The target is a DUF1127 domain-containing protein from Rhodobacterales.

Target sequence: MANMNTLAPHVSGSTFGQVIIDTIADLRDRRAQRAVYRRVYNELSAMGPRELADIGISRNNIAEIAKQSAYGL

Starting binder: MIIALIALIEIAIREVERKSPHSGKGVIRLGRRLLKEARRKQRRAEREGSKKAYKRAAKQIAEAYKELQREIEKLERAAQ

Predicted structure:
């Protein structure tokens, strides 16, 4: 288990305890990110054409905007 | 609608931070002030709970987003 899959091992105190804590936090973060994606996507999708045009948003970009909001991409 | 508009403001601030971290400092400060105000408007609408309160807040936050976009456009023109 060299550093082939990651940049550095996550060590602070107990190695197994820290890996378990990091894994639980990561799963919770991914769930929260998906919730942000869905809410932004749904709200933009529900806007009428005039509302979207007023704020300069194309329906074609709704998915990308939701992705940027949720994941920072 | 309010959550999406706040997300748009957040995305716009992040883009200025990435593209113009030094020349965009004034616009970043404006964006953060507008974001803070937008979150206050969101909380006020949630306390009132009526459709009218939510529509008023959404309109105000949309105007804040458009103001931020105009300042970003000025920044981009000045950088040419």
């Amino acid at each position: 288990m060299a550093n082939m899959n990651t940049l550095a091992p996550h060590v602070s105190g107990s190695t197994f305890g820290q890996v378990i804590i990091d894994t639980i936090a990561d799963l919770r973060d991914r769930r929260a990110q998906r919730a942000v994606y869905r809410r932004v996507y749904n709200e933009l999708s529900a806007m009428g054409p005039r509302e979207l045009a007023d704020i300069g948003i194309s329906r074609n970009n709704i998915a990308e905007i939701a992705k940027q909001s949720a994941y920072g991409l | 609608m309010i959550i999406a508009l706040i997300a748009l403001i957040e995305i716009a601030i992040r883009e200025v931070e990435r593209k113009s971290p030094h020349s965009g400092k004034g616009v970043i400060r404006l964006g953060r002030r507008l974001l803070k105000e937008a979150r206050r408007k969101q909380r006020r609408a949630e306390r009132e709970g009526s459709k009218k309160a939510y529509k008023r807040a959404a309109k105000q936050i949309a105007e804040a987003y458009k103001e931020l976009q105009r300042e970003i456009e000025k920044l981009e023109r000045a950088a040419q």

All structures and binding effects here are model predictions, so experiments might show something different.

## Mutant 1: tyrosine 65 to leucine

The binder's Tyr65, in helix 3, rests against the target's Ile55. Leucine here is predicted to diminish binding, and the starting design remains the parent sequence. The mutant has no reliable docked position. Leucine is also hydrophobic, but may lack the reach and broad face of the aromatic ring.

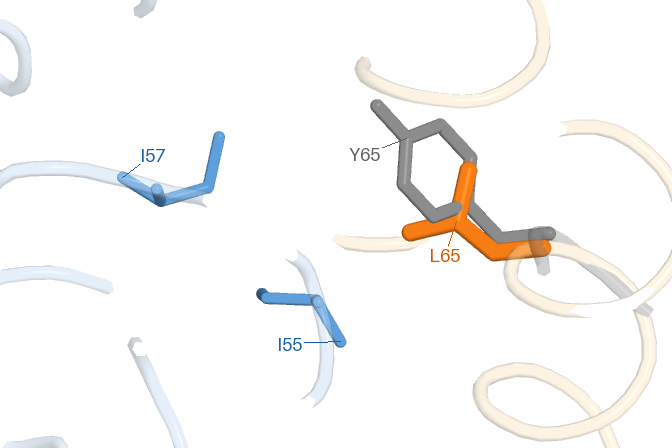
Tyrosine 65 to leucine near the target's Ile55 and Ile57, with the old side chain gray, the new one orange and target residues blue. Throughout, dashed lines are the polar contacts of just the one model drawn; the discussion ignores those that don't recur across predictions.

## Mutant 2: isoleucine 11 to valine

Ile11, in the binder's helix 1, packs against the target's Gln68 and Ser69. The swap is expected to hurt and is dropped. No convincing complex emerges, possibly because valine, one carbon shorter, fills this spot less well.

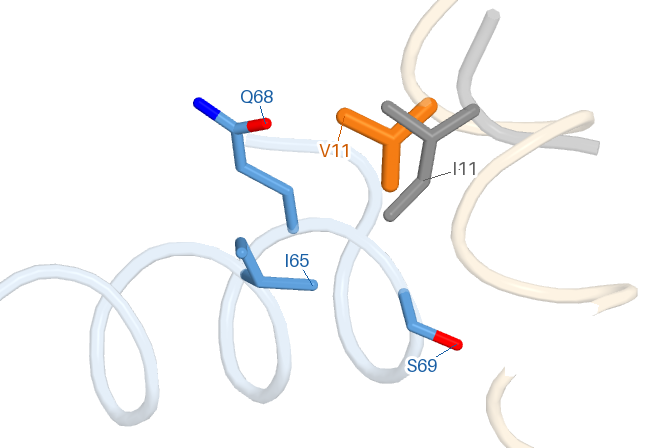
Isoleucine 11 to valine, with the target's Ile65, Gln68 and Ser69.

## Mutant 3: isoleucine 11 to leucine

This swap moves the branch point of the side chain that meets the target's Gln68 and Ser69. It is predicted to be harmless but no improvement, so the parent sequence stays. Leucine keeps both contacts, although the binder's Arg14 loses its hydrogen bond to the Gln68 backbone. Matching isoleucine's size and hydrophobicity appears to be enough.

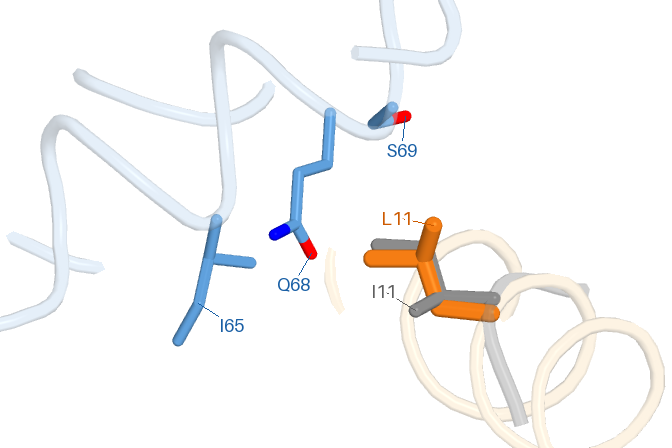
Isoleucine 11 to leucine, with the target's Ile65, Gln68 and Ser69.

## Mutant 4: methionine 1 to tyrosine

The binder's Met1, just ahead of helix 1, lies against the target's Met47 and makes a backbone hydrogen bond to its Glu43. The mutant is expected to be a much weaker binder and is discarded. Its placement on the target is uncertain; a bulky ring may not fit where flexible methionine does.

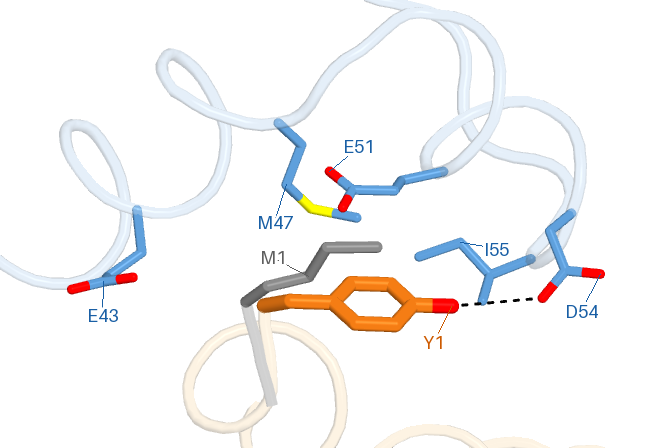
Methionine 1 to tyrosine, with the target's Glu43, Met47, Glu51, Asp54 and Ile55.

## Mutant 5: alanine 4 to isoleucine

Ala4, early in the binder's helix 1, nestles against the target's Val40, Glu43 and Leu44, and its backbone hydrogen-bonds to Glu43. With isoleucine, the binder is predicted to bind far more weakly, so alanine stays. The mutant cannot be docked with confidence, which suggests there is room for little more than a methyl group.

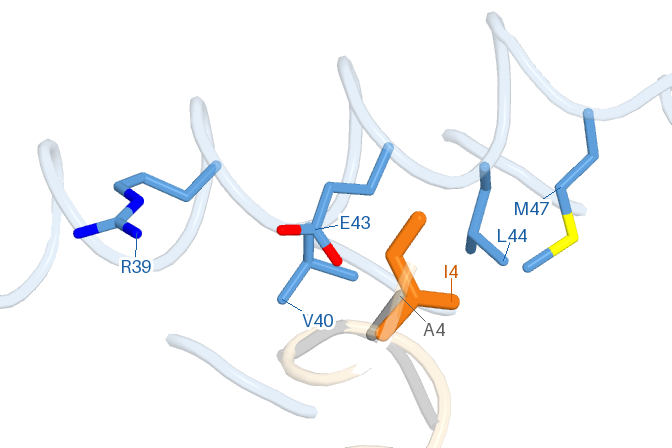
Alanine 4 to isoleucine, laid onto the parent's pose, with the target's Arg39, Val40, Glu43, Leu44 and Met47.

## Mutant 6: glutamate 73 to arginine

Glu73, in the binder's helix 3, has no consistent contact with the target. Reversing its charge is predicted to boost binding, and this mutant becomes the parent sequence. Arg73 also stays clear of the target, while the binder's Lys66 gains packing against the target's Ile55. The contacts offer no direct explanation, though a longer-range charge effect is possible.

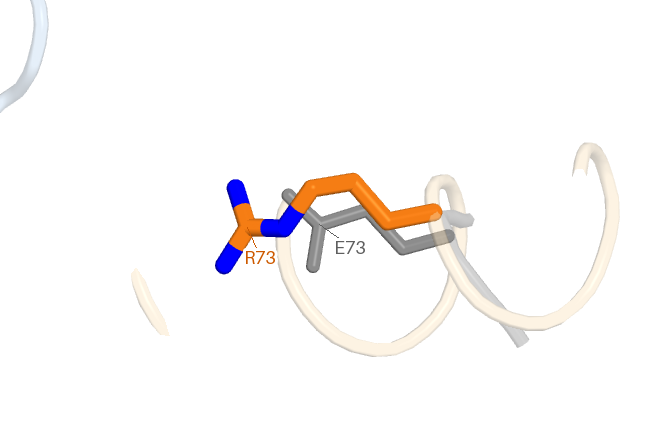
Glutamate 73 to arginine, with no target residue close enough to draw.

## Mutant 7: alanine 4 to glutamate

This swap puts an acid where the binder's alanine meets the target's Val40, Glu43 and Leu44. It is predicted to be very harmful and is not kept. No dependable binding arrangement is found. Crowding is again the likely cause, perhaps worsened by repulsion from Glu43.

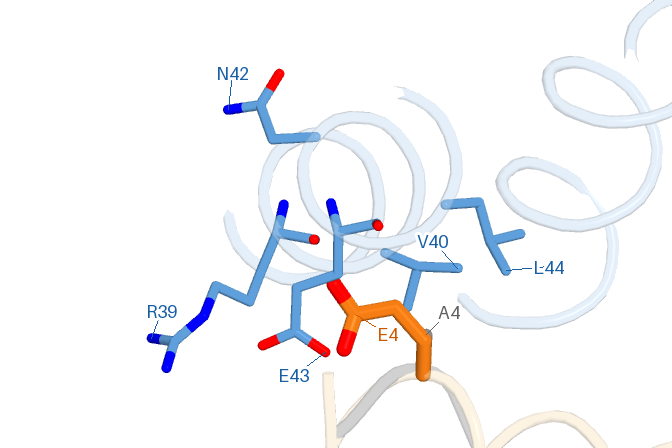
Alanine 4 to glutamate, laid onto the parent's pose, with the target's Arg39, Val40, Asn42, Glu43 and Leu44.

## Mutant 8: isoleucine 11 to methionine

An unbranched side chain replaces the binder's isoleucine beside the target's Gln68 and Ser69. The mutant is predicted to bind more weakly and is set aside. Met11 keeps both contacts and also reaches the target's Ile65, but the binder's Leu8 loses that same residue. The binder's Arg14 and Lys66 also let go of the target's Gln68 and Ile55, respectively. The longer chain seems to gain its contact at the expense of others.

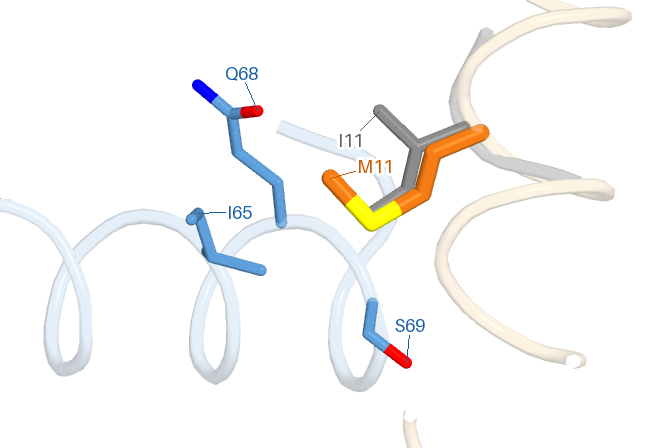
Isoleucine 11 to methionine, with the target's Ile65, Gln68 and Ser69.

## Mutant 9: alanine 62 to glutamate

Ala62, in the binder's helix 3, only grazes the target's Ile55. Glutamate is expected to hurt, leaving the parent sequence unchanged. Glu62 finds no stable partner and the binder shifts, separating its Ala4 from the target's Val40 and its Tyr65 from the target's Ile55. The shift also takes the binder's Glu63 away from the like-charged target Asp54, apparently without making up for the lost packing. A charge probably sits poorly beside hydrophobic Ile55.

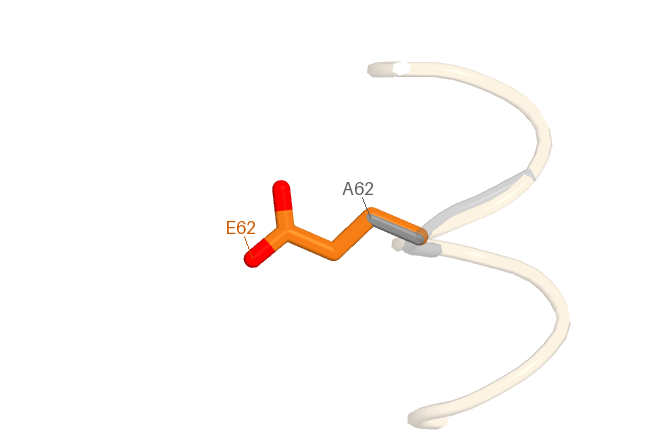
Alanine 62 to glutamate, with the old binder laid onto the new pose and no target residue close enough to draw.

## Mutant 10: isoleucine 11 to valine

The side chain facing the target's Gln68 and Ser69 is shortened again, now in the parent sequence carrying Arg73. This is predicted to diminish binding, so isoleucine remains. Val11 holds both contacts, but the target's Val40 now packs against the binder's Ala7 instead of Ala4. The smaller residue may let helix 1 settle less favorably.

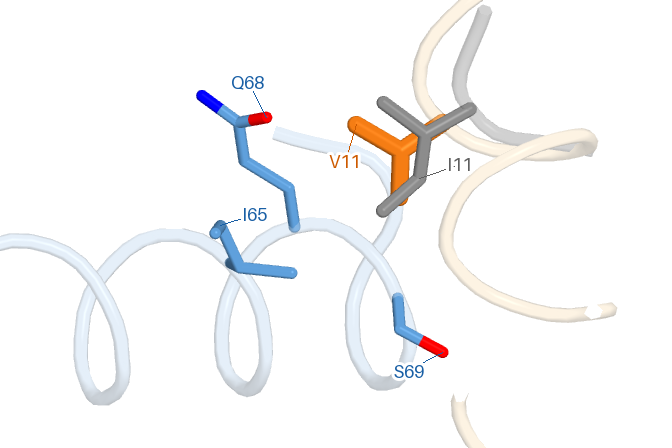
Isoleucine 11 to valine, with the target's Ile65, Gln68 and Ser69.

## Mutant 11: leucine 8 to valine

Leu8, in the binder's helix 1, touches both Ile57 and Ile65 of the target. The mutant is expected to be a weaker binder and is not carried forward. Val8 reaches only Ile65, and the binder's Lys66 loses its packing against the target's Asp54. Spanning both isoleucines likely takes leucine's length.

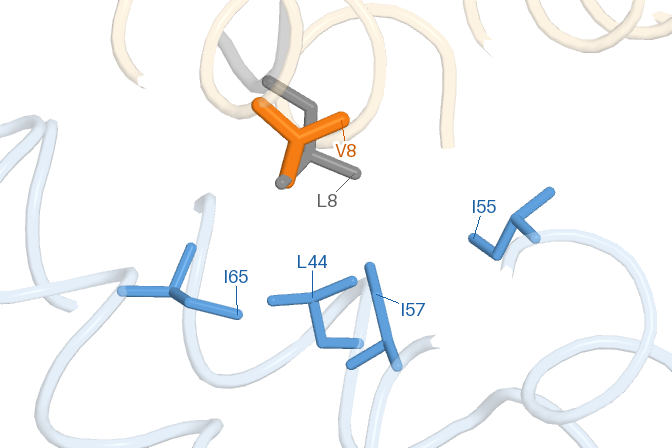
Leucine 8 to valine, with the target's Leu44, Ile55, Ile57 and Ile65.

## Mutant 12: isoleucine 11 to lysine

Here a positive charge enters the binder position that packs against the target's Gln68 and Ser69. The swap is predicted to be very harmful and is dropped. The complex is no longer confidently modelled. Although both target residues are polar, this site seems to favor a compact hydrophobic partner.

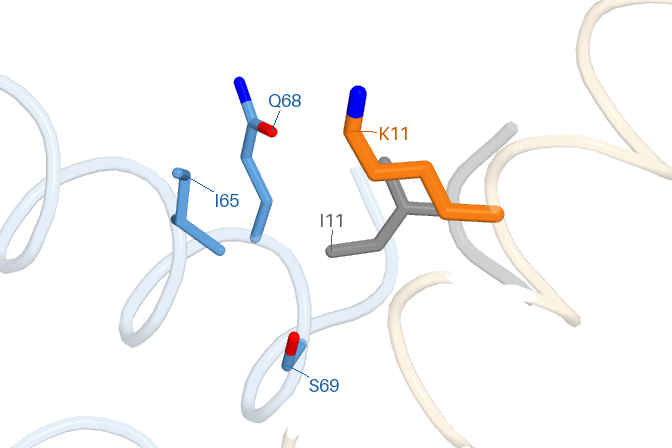
Isoleucine 11 to lysine, with the target's Ile65, Gln68 and Ser69.

## Mutant 13: isoleucine 3 to valine

The binder's Ile3, near the start of helix 1, leans on the target's Arg39 and makes a backbone hydrogen bond to its Glu43. The mutant is predicted to bind more tightly and becomes the parent sequence, retaining Arg73. Val3 preserves both interactions, while the binder's Lys66 loses touch with the target's Ile55. Isoleucine's extra carbon appears unnecessary, but the contacts do not account for the gain.

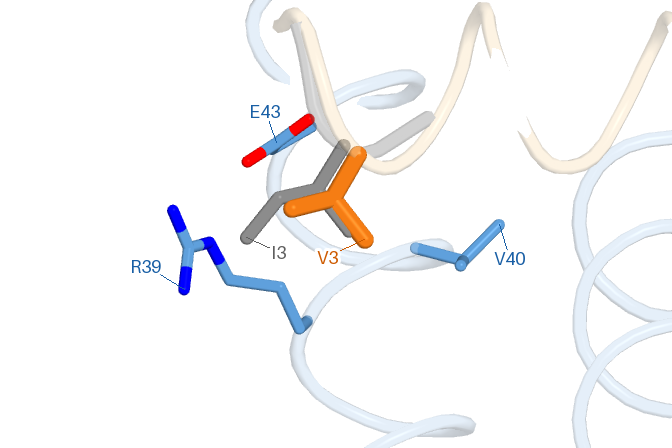
Isoleucine 3 to valine, with the target's Arg39, Val40 and Glu43.

## Mutant 14: methionine 1 to leucine

This swap branches the binder's first residue, which touches the target's Met47 and hydrogen-bonds to its Glu43. It is expected to hurt badly and is discarded. Leu1 keeps both interactions, but the neighboring Ile2 loses its backbone hydrogen bond to Glu43. Like tyrosine, leucine may be too wide here, nudging the helix tip out of line.

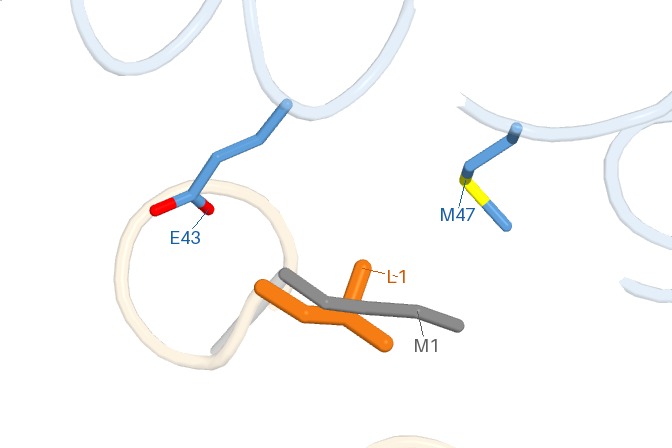
Methionine 1 to leucine, with the target's Glu43 and Met47.

## Mutant 15: alanine 7 to isoleucine

Ala7, in the binder's helix 1, brushes the target's Val40 and Ser69. Isoleucine is predicted to diminish binding sharply, so the parent sequence stands. The mutant finds no trustworthy docked position. Alanine's light contact probably reflects a narrow gap that a larger residue would wedge open.

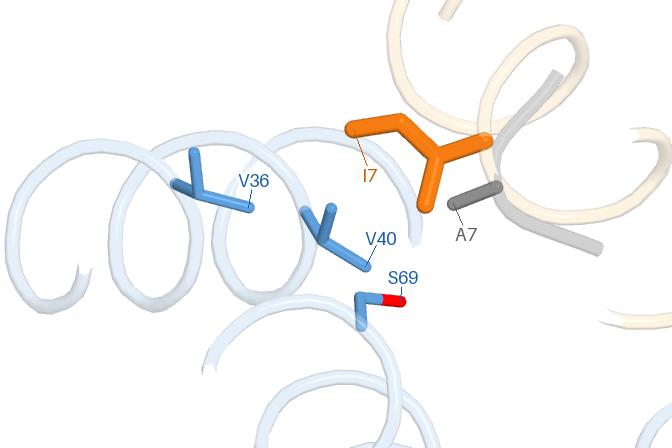
Alanine 7 to isoleucine, with the target's Val36, Val40 and Ser69.

## Mutant 16: methionine 1 to proline

A small ring replaces the binder's methionine next to the target's Glu43 and Met47. The swap is predicted to be helpful and joins Val3 and Arg73 in the parent sequence. Pro1 still packs against Met47 but gives up the hydrogen bond to Glu43. The binder's Ile2 keeps its own bond to Glu43, and its Lys66 regains the target's Ile55. Compact, rigid proline may steady the start of the helix without the width of leucine or tyrosine.

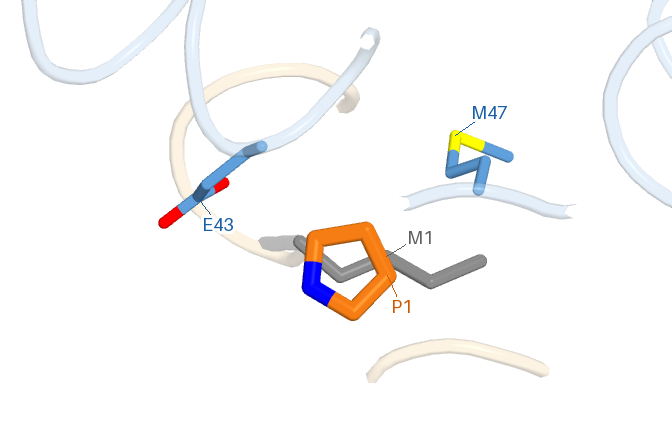
Methionine 1 to proline, with the target's Glu43 and Met47.

## Mutant 17: alanine 4 to lysine

The binder's Ala4 packs against the target's Val40 and Leu44, with its backbone bonded to the target's Glu43. With lysine, the binder is predicted to bind far more weakly, and the swap is not kept. No reliable complex is modelled, even though lysine could in principle pair with Glu43. Hydrophobic, acidic and basic replacements all fare poorly here, pointing to size as the limit.

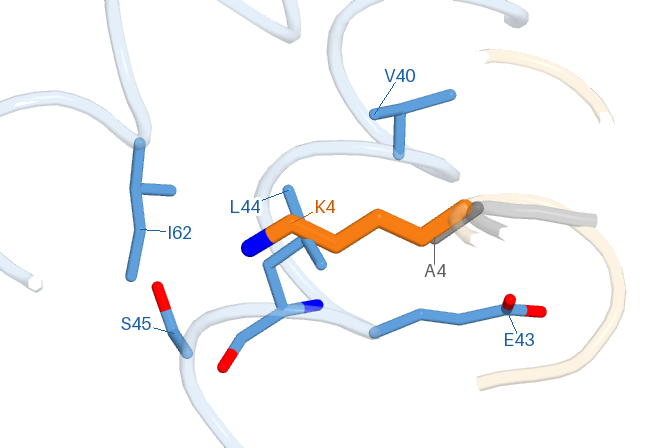
Alanine 4 to lysine, laid onto the parent's pose, with the target's Val40, Glu43, Leu44, Ser45 and Ile62.

## What the predictions favor

The best design is mutant 16, which combines glutamate 73 to arginine, isoleucine 3 to valine and methionine 1 to proline. It has a confidently modelled interface and is predicted to bind far more tightly than the starting binder.

Final binder: PIVALIALIEIAIREVERKSPHSGKGVIRLGRRLLKEARRKQRRAEREGSKKAYKRAAKQIAEAYKELQREIRKLERAAQ

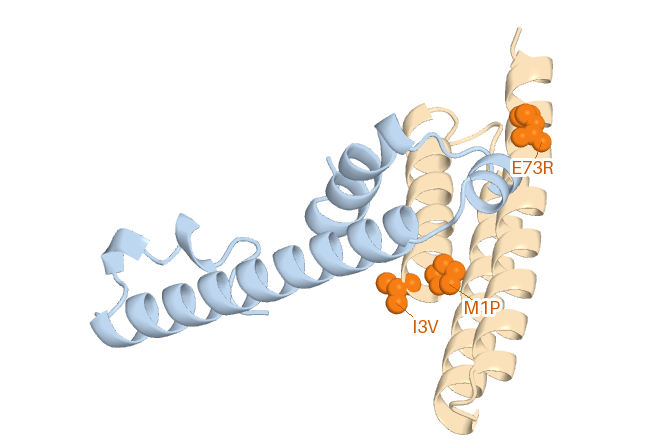
The final complex, with the target pale blue, the binder pale orange and side chains that differ from the start as orange spheres.

The predictions favor a binder whose helix 1 lies close against the target, with backbone hydrogen bonds from residues 2 to 4 to the target's Glu43. Compact residues suit this end: proline at 1 against the target's Met47, valine at 3 against its Arg39, and alanine at 4 and 7 near its Val40. Further along, leucine at 8 spans the target's Ile57 and Ile65, and isoleucine or leucine at 11 meets its Gln68 and Ser69.

On helix 3, the favored design has tyrosine at 65 against the target's Ile55, lysine at 66 in a salt bridge with its Asp54, and arginine at 73, away from the interface. The swaps to avoid, by these predictions, are larger residues at 4 or 7, leucine or tyrosine at 1, shorter side chains at 8, 11 or 65, methionine or lysine at 11, and glutamate at 62.